The starting design is a 65-residue helical minibinder, modelled with its first and third helices and its tail against the target, a large polyvalent protein-associated domain-containing protein from the Microgenomates group.

Target sequence: MAKGKRKSKFDKARDKAHRFYFNKWRGNEKTTPAFGQKIRVTRSGWNHLINPYHKRTKVEQARRFEVLPLARKLLEEAQTFQEHRKDNFGHYFAFVGYVGGRKIKVVVRSKTFHGQKFFFSVMIVL

Starting binder: SFEEEDMKDVLEEIETLLKVLKERGVPDEELEEARKKVKEYTAANDIDKLNDLKYKMKEKFGVSI

Predicted structure:
């Protein structure tokens, strides 16, 4: 239940990530060298990140929120992806790299191999 | 607008999900109930409920995206 004027650490991290995602990143995507195209940042990617059925702890989820700006930086700088897989829903490309002193993995999705790419997820590599 | 793009994206993903569920043998009754909810939430312009429905179905039927 809502508690009035105090926000938890988790709520603060989520709100900051939400503002970054929708106000700073979405609509301001830059060309990703690996694909020669802008990777679209959409509500579908946000909804996947916050998926209400995820099994992550609040600490793990907050970490993903905190590194979200690093995901943007990785995609803007990376020259190639490191992993690729396909399933019934399309193609998934994983970028793994060190950014801001953190090793992170960013997943980008598309319907076809060469088609429009969309941000899908970010995680810290342990 | 971004709102229109957001609705379009969610609905396209739900349609893809429903097609996959049908191909995997989910009973037509389940799919029809989901489509009724999609219609209801779309008419209400309720993207949050559409997104919740999408992930609920993925969890229920073991589909990962």
């Amino acid at each position: 239940m809502a508690k009035g004027k105090r926000k938890s650490k988790f709520d603060k991290a989520r709100d900051k990530a939400h503002r970054f995602y929708f106000n700073k990143w979405r609509g301001n995507e830059k060309t990703t060298p690996a694909f020669g195209q802008k990777i679209r940042v959409t509500r579908s990617g946000w909804n996947h990140l916050i998926n209400p059925y995820h099994k992550r702890t609040k600490v793990e989820q907050a970490r993903r929120f905190e590194v979200l700006p690093l995901a943007r930086k990785l995609l803007e700088e990376a020259q190639t992806f490191q992993e690729h897989r396909k399933d019934n829903f399309g193609h998934y490309f994983a970028f793994v790299g060190y950014v801001g002193g953190r090793k992170i993995k960013v997943v980008v999705r598309s319907k076809t191999f060469h088609g429009q790419k969309f941000f899908f997820s970010v995680m810290i590599v342990l | 607008s971004f709102e229109e793009e957001d609705m379009k994206d969610v609905l396209e993903e739900i349609e893809t999900l429903l097609k996959v569920l049908k191909e995997r043998g989910v009973p037509d009754e389940e799919l029809e109930e989901a489509r009724k909810k999609v219609k209801e939430y779309t008419a209400a312009n309720d993207i949050d409920k559409l997104n919740d429905l999408k992930y609920k179905m993925k969890e229920k039927f073991g589909v990962s995206i």

Along the binder's first helix, Glu5, Asp6, Glu12 and Glu13 pair with positively charged target residues, while Thr16, Leu17 and Val20 gather around target Phe89. On the third helix, binder Tyr55 lies against target Asn47, His48, Asn51 and Tyr53. All structures and binding changes here come from computer prediction, not from measurement. Every swap is made in the binder.

Is predicted binding worse or better with glutamate 13 changed to tyrosine? Worse. In the first helix, Glu13 hydrogen-bonds to target Ser44 and forms a salt bridge with target Arg109. The variant cannot be placed reliably, so its contacts are unknown, but a bulky ring may fit poorly here.

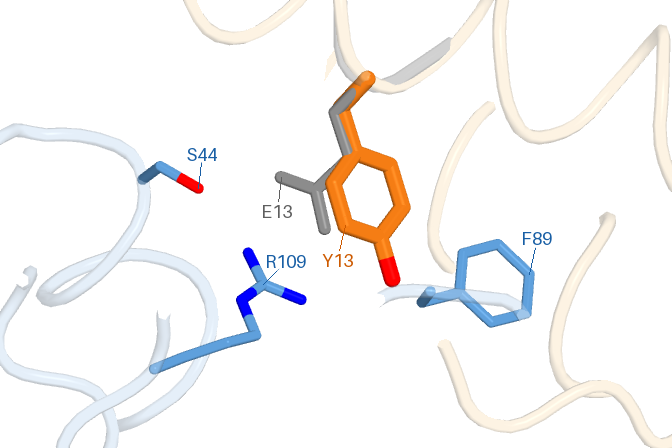
Glutamate 13 to tyrosine, overlaid on the earlier pose, with the old side chain gray, the new one orange, and target Ser44, Phe89 and Arg109 blue. In every panel, a dashed line is a polar contact in that particular model; the text follows the consensus of the predictions, so the two can differ.

Does changing glutamate 13 to aspartate and arginine 24 to glutamate leave less predicted affinity than the starting design has? Yes, it leaves less. No dependable pose emerges. Aspartate keeps the charge but may be too short to reach target Ser44 and Arg109. Binder Arg24 only grazes target Asn88, though its charge reversal could also contribute.

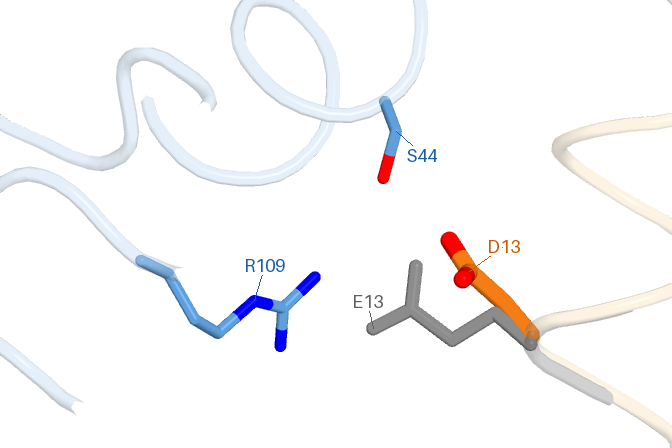
Glutamate 13 to aspartate, overlaid on the earlier pose beside target Ser44 and Arg109.

Is isoleucine 65 to leucine a swap I'd regret ordering? Not really; predicted binding is about unchanged. At the tip of the tail, Ile65 rests against target Phe89 and Phe120, whereas leucine finds no lasting partner. This suggests that isoleucine's contacts add little. The starting design stays.

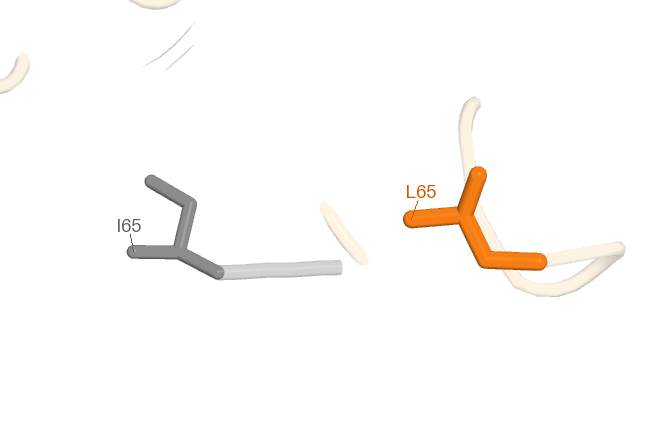
Isoleucine 65 to leucine, with the old binder overlaid on the new pose and no target residue near enough to draw.

What verdict would you give glutamate 59 to glutamine? Unfavourable; predicted binding goes down. On the third helix, Glu59 lies against target Tyr53 and pairs with target Lys55. Glutamine is similar in size but neutral, and the variant's placement is uncertain, so the negative charge probably matters.

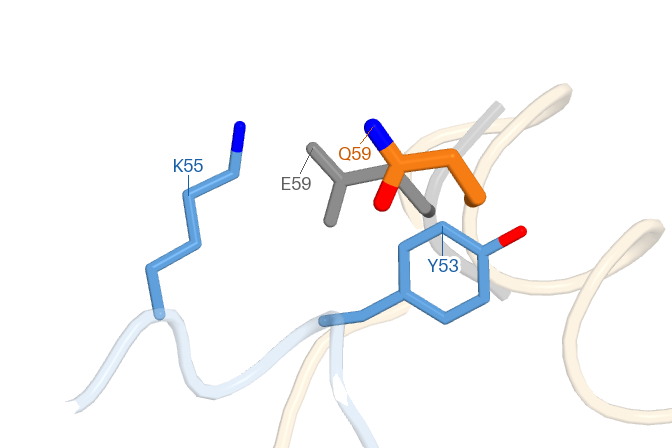
Glutamate 59 to glutamine, with target Tyr53 and Lys55.

Is modelled binding worse or better with isoleucine 65 changed to methionine? Far better. Isoleucine touches target Phe89 and Phe120, and methionine keeps only Phe120. Its flexible, unbranched chain may settle against that ring more comfortably. Elsewhere, target Arg43 switches its salt bridge from binder Asp6 to binder Asp48. This becomes the best design so far, and Met65 is carried forward.

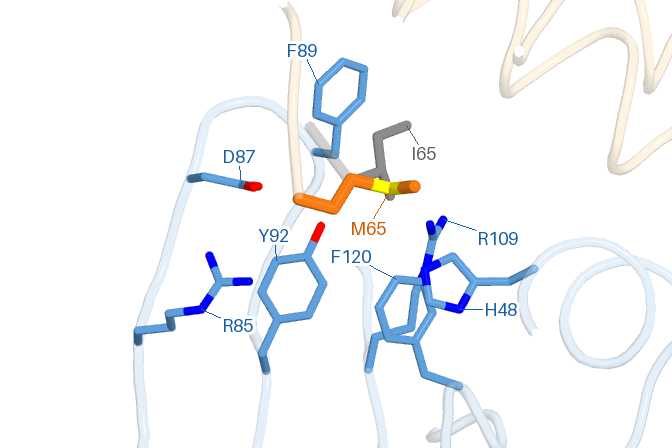
Isoleucine 65 to methionine, among target residues including His48, Phe89 and Phe120.

Does the threonine 16 to tryptophan variant retain less predicted affinity than the best design so far? Yes, far less. Like threonine, tryptophan sits against target Phe89, and it adds a hydrogen bond to the backbone of target Asn88. These contacts do not explain the loss, but they show that an extra bond is no guarantee of improvement.

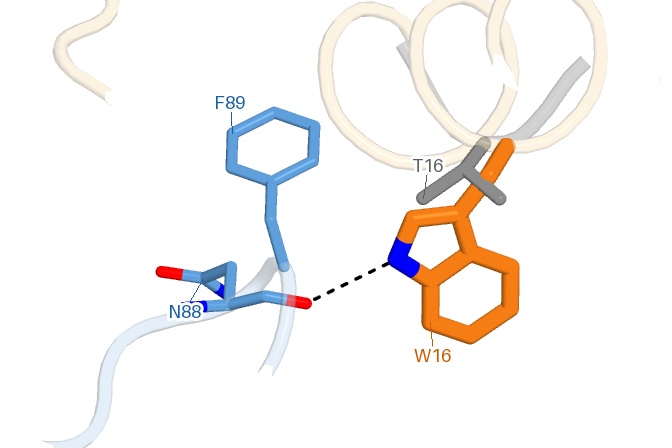
Threonine 16 to tryptophan, beside target Asn88 and Phe89.

Would I regret ordering glutamate 5 to tyrosine together with threonine 16 to methionine? Probably; predicted binding gets far worse. The pair removes the charge that pairs with target Arg40 and puts a longer side chain beside target Phe89. No convincing arrangement of the complex results, and either swap could be responsible.

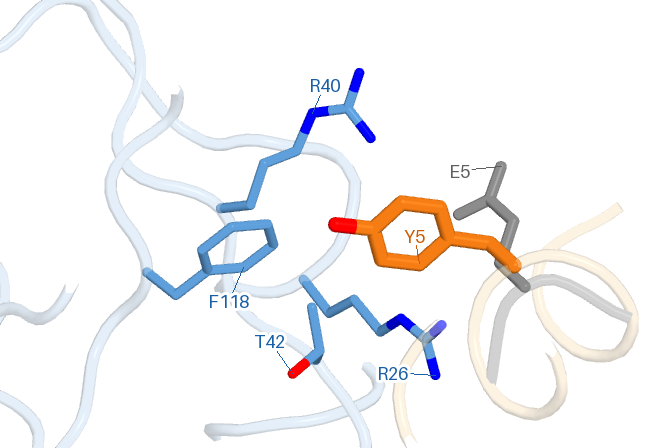
Glutamate 5 to tyrosine, with target Arg26, Arg40, Thr42 and Phe118.

What is the verdict on phenylalanine 2 to histidine? Unfavourable; computed binding falls. Both rings lie against target Arg26 at the start of the binder's first helix. Phenylalanine's larger, less polar face is plausibly the better partner for arginine's flat, positively charged end.

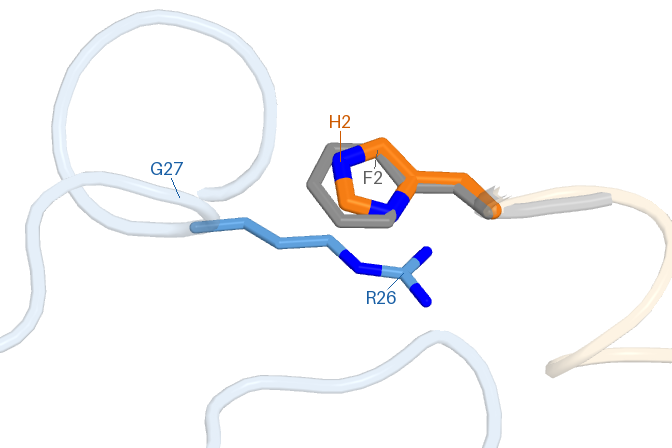
Phenylalanine 2 to histidine, beside target Arg26 and Gly27.

Is binding expected to be worse or better with phenylalanine 2 to histidine plus asparagine 51 to alanine? Neither; it is about unchanged. His2 again touches target Arg26. Binder Ala51 stays against target Asn47 but loses asparagine's hydrogen bond to it. Since the histidine swap alone does worse, alanine appears to compensate, which suggests that this hydrogen bond is dispensable. Neither swap is kept.

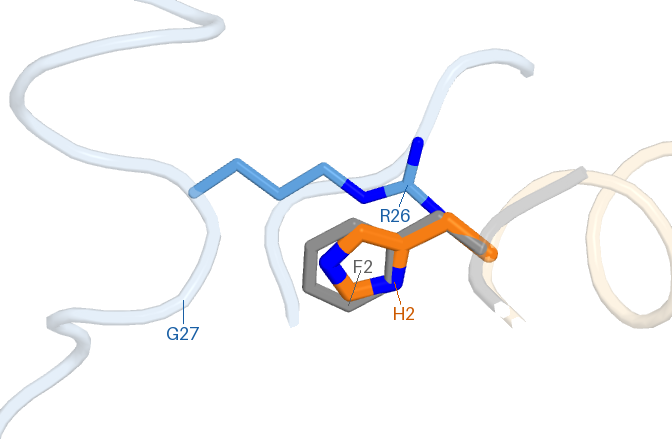
Phenylalanine 2 to histidine in the double variant, with target Arg26 and Gly27.

Does changing aspartate 6 to leucine leave less predicted affinity than the best design so far has? Yes, much less. Asp6 forms a salt bridge with target Arg26 and nestles against target Arg43. With leucine, the binder has no trustworthy pose. A greasy side chain is probably a poor substitute for an acid between two arginines.

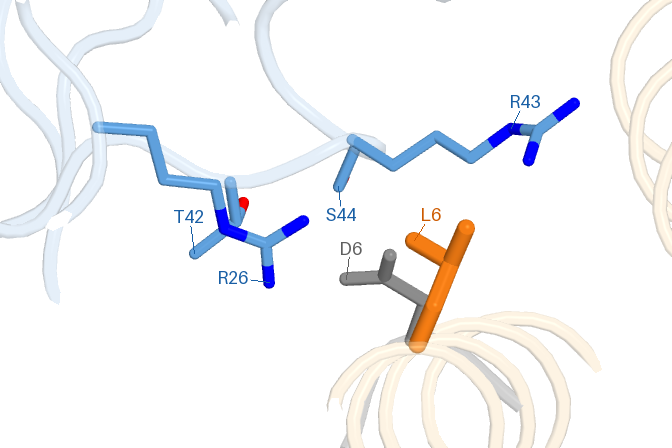
Aspartate 6 to leucine, overlaid on the earlier pose near target Arg26, Thr42, Arg43 and Ser44.

Is arginine 24 to threonine with methionine 65 to tryptophan an order I'd regret? Probably; modelled binding gets far worse. Binder Arg24 only brushes target Asn88, while binder Met65 rests on target Phe120. A rigid double ring may not fit where methionine does, but the variant's position is unresolved and the two effects cannot be separated.

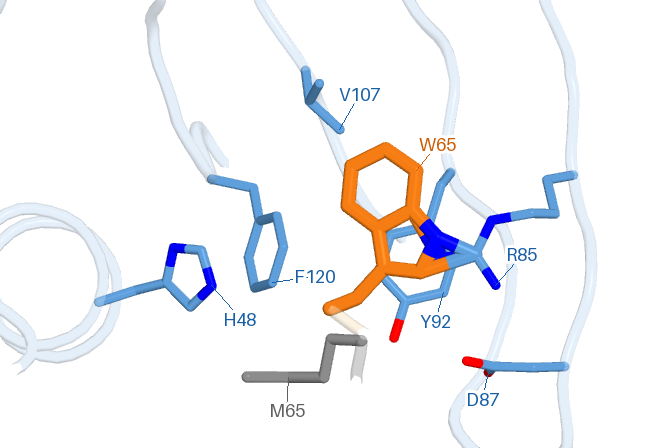
Methionine 65 to tryptophan, among target residues including His48, Tyr92, Val107 and Phe120.

How would you judge glutamate 59 to tyrosine? Very unfavourable; predicted binding drops sharply. In the best design so far, Glu59 contacts target Tyr53, and tyrosine does the same, so the contacts offer no clear cause. Added bulk, or lost negative charge near a positively charged target, may be to blame.

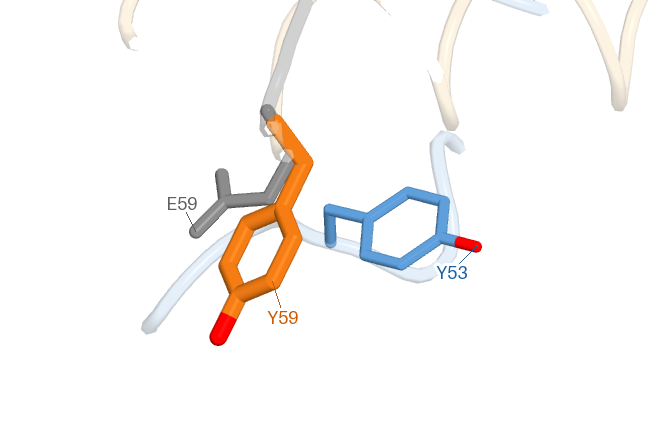
Glutamate 59 to tyrosine, next to target Tyr53.

Is predicted binding worse or better with the binder's asparagine 51 changed to histidine? Better. Asparagine touches and hydrogen-bonds to target Asn47, while histidine gives up that bond and spans target Ser44 and Asn47. New hydrogen bonds also join binder Asp6 to the backbone of target Arg43, and binder Asp48 to target Asn47. The ring may seat the binder more snugly on this target helix. His51 joins Met65 in the best design so far.

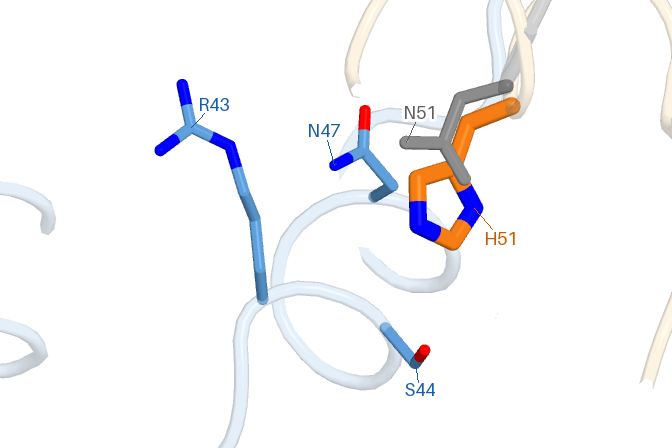
Binder asparagine 51 to histidine, with target Arg43, Ser44 and Asn47.

With aspartate 9 to glutamine and glutamate 59 to aspartate, does the binder retain less predicted affinity than the best design so far? No, it holds more. Asp9 scarcely reaches target Thr42 and Ser44. The longer glutamine lies against both, hydrogen-bonds to that threonine and extends to target Phe118. Binder Asp59 keeps the negative charge and the contact with target Tyr53.

Elsewhere, binder Asp48 settles against target Arg43, binder Lys58 meets target Phe89, and the backbone of binder Met65 hydrogen-bonds to target His48. Binder Glu12 loses its salt bridge with target Lys111. Neither swap is tested alone, so the gain belongs to the pair, and both are carried forward.

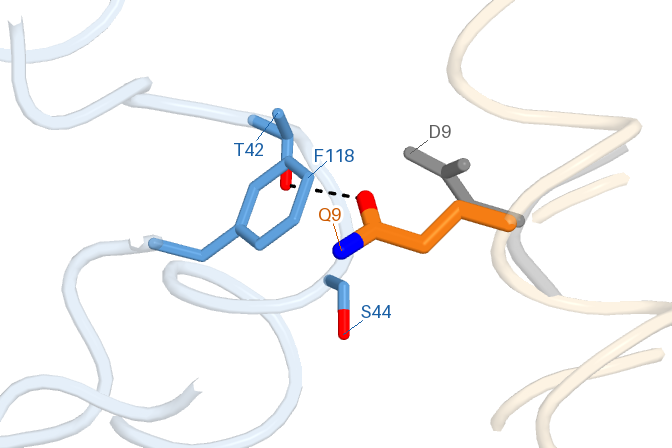
Aspartate 9 to glutamine, with target Thr42, Ser44 and Phe118.

Would I regret ordering phenylalanine 2 to histidine on this updated design? Probably; predicted binding gets worse. Histidine stays against target Arg26 and adds a hydrogen bond to it through its own backbone. However, binder Met65 loses its contacts with target His48 and Tyr53, binder Asp48 fits less closely against target Arg43, and binder Lys58 nears the like-charged target Arg109. Phenylalanine is again preferred.

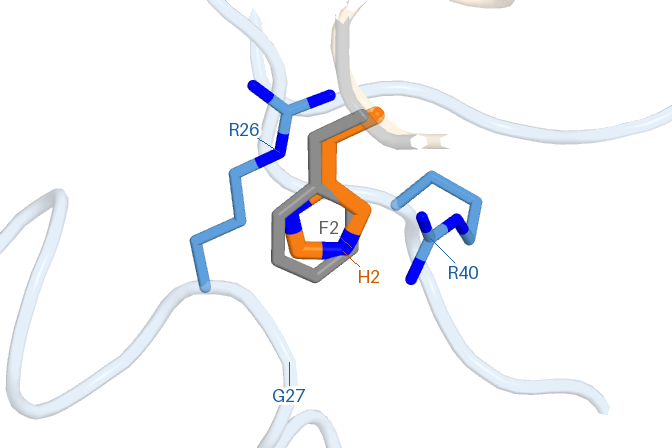
Phenylalanine 2 to histidine, with target Arg26, Gly27 and Arg40.

What verdict would you give glutamate 13 to leucine? Neutral; computed binding is about flat. Leucine gives up the hydrogen bond to target Ser44 and the salt bridge with target Arg109, and leans on that arginine instead. Binder Phe2 gains a backbone hydrogen bond to target Arg26 and binder Glu5 meets target Thr42, while binder Val20 leaves target Phe89. Taken with the tyrosine and aspartate trials, this suggests that fit matters more than charge here. Glu13 stays.

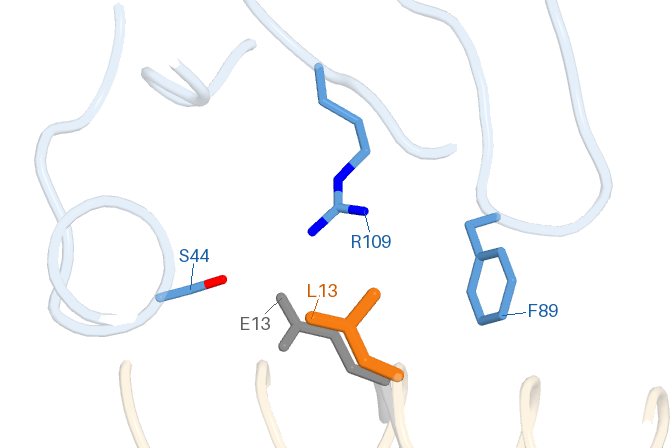
Glutamate 13 to leucine, with target Ser44, Phe89 and Arg109.

Is modelled binding worse or better with tyrosine 55 changed to asparagine? Far worse. From the third helix, Tyr55 spreads across target Asn47, His48, Asn51 and Tyr53. The variant finds no reliable seat on the target, probably because a small amide cannot cover the same surface as the ring.

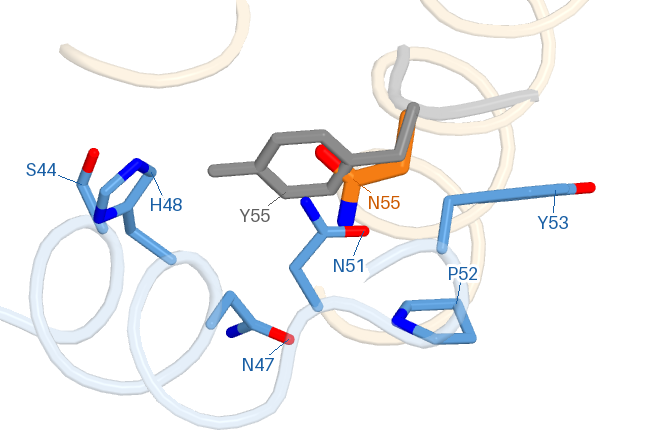
Tyrosine 55 to asparagine, overlaid on the earlier pose near target Asn47, His48, Asn51 and Tyr53.

Does the serine 64 to lysine variant retain less predicted affinity than the best design so far? No, it retains about the same. In the tail, Ser64 has no consistent target partner. Lysine comes near target Arg85, and binder Lys58 approaches target Arg109. These like charges carry no evident cost, perhaps because the side chains can move. The swap is not kept.

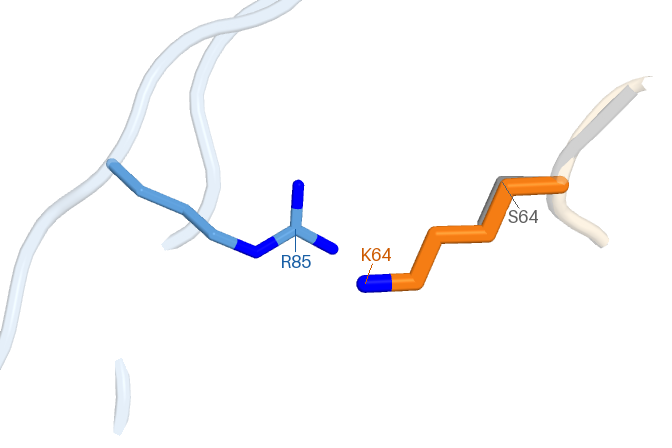
Serine 64 to lysine, near target Arg85.

Is aspartate 59 to tyrosine something I'd regret ordering? Probably; predicted binding gets far worse. Both residues touch target Tyr53. Binder Phe2, Gln9 and Tyr55 gain hydrogen bonds, but binder Asp48 loses its close fit to target Arg43 and its bond to target Asn47, and binder Met65 leaves target Tyr53. Together with the earlier swaps here, this points to a preference for an acid.

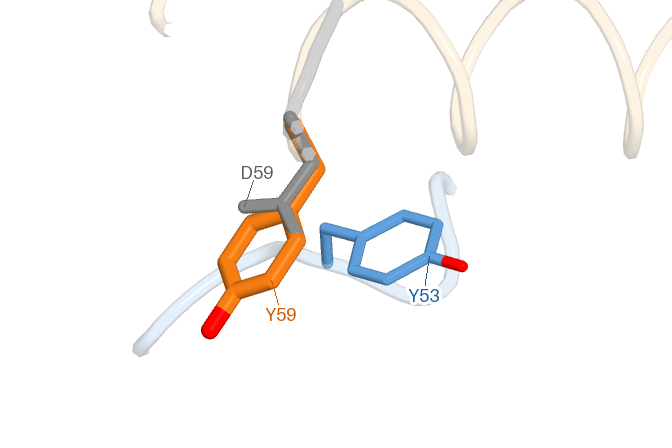
Aspartate 59 to tyrosine, next to target Tyr53.

The best design overall carries four swaps: aspartate 9 to glutamine, asparagine 51 to histidine, glutamate 59 to aspartate and isoleucine 65 to methionine. It is predicted to bind far better than the starting design, and its interface is modelled with confidence.

Final binder: SFEEEDMKQVLEEIETLLKVLKERGVPDEELEEARKKVKEYTAANDIDKLHDLKYKMKDKFGVSM

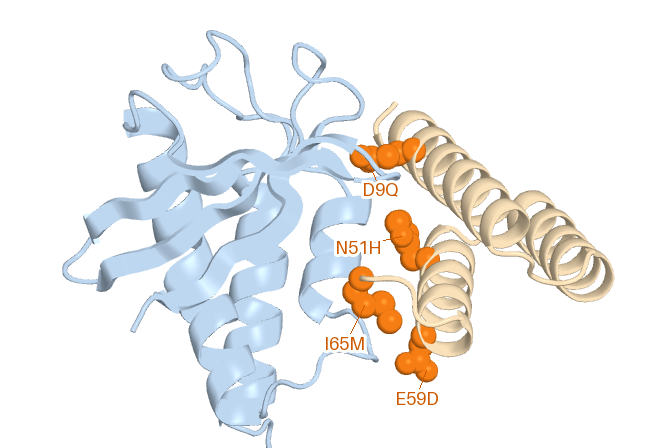
The final complex, with the target pale blue, the binder pale orange and the changed side chains as orange spheres.

Against this target, the predictions favour a binder that meets the arginines with acids and covers the neighbouring surface with well-fitted side chains. On the binder's first helix, that means Phe2, Glu5 and Asp6 facing the patch of target Arg26, Arg40 and Arg43. Binder Gln9, favoured together with Asp59, reaches target Thr42 and Phe118. Binder position 13 accepts glutamate or leucine, and the modestly sized Thr16, Leu17 and Val20 surround target Phe89.

On the third helix and tail, the predictions favour histidine at 51 against target Ser44 and Asn47, the broad ring of tyrosine at 55, an acid at 59 beside target Tyr53, and flexible methionine at 65, which gives the largest single step. They disfavour removing the acid at binder position 6 or 59, shrinking Tyr55, trading Phe2 for histidine, and placing large aromatic rings at 13, 16, 59 or possibly 65.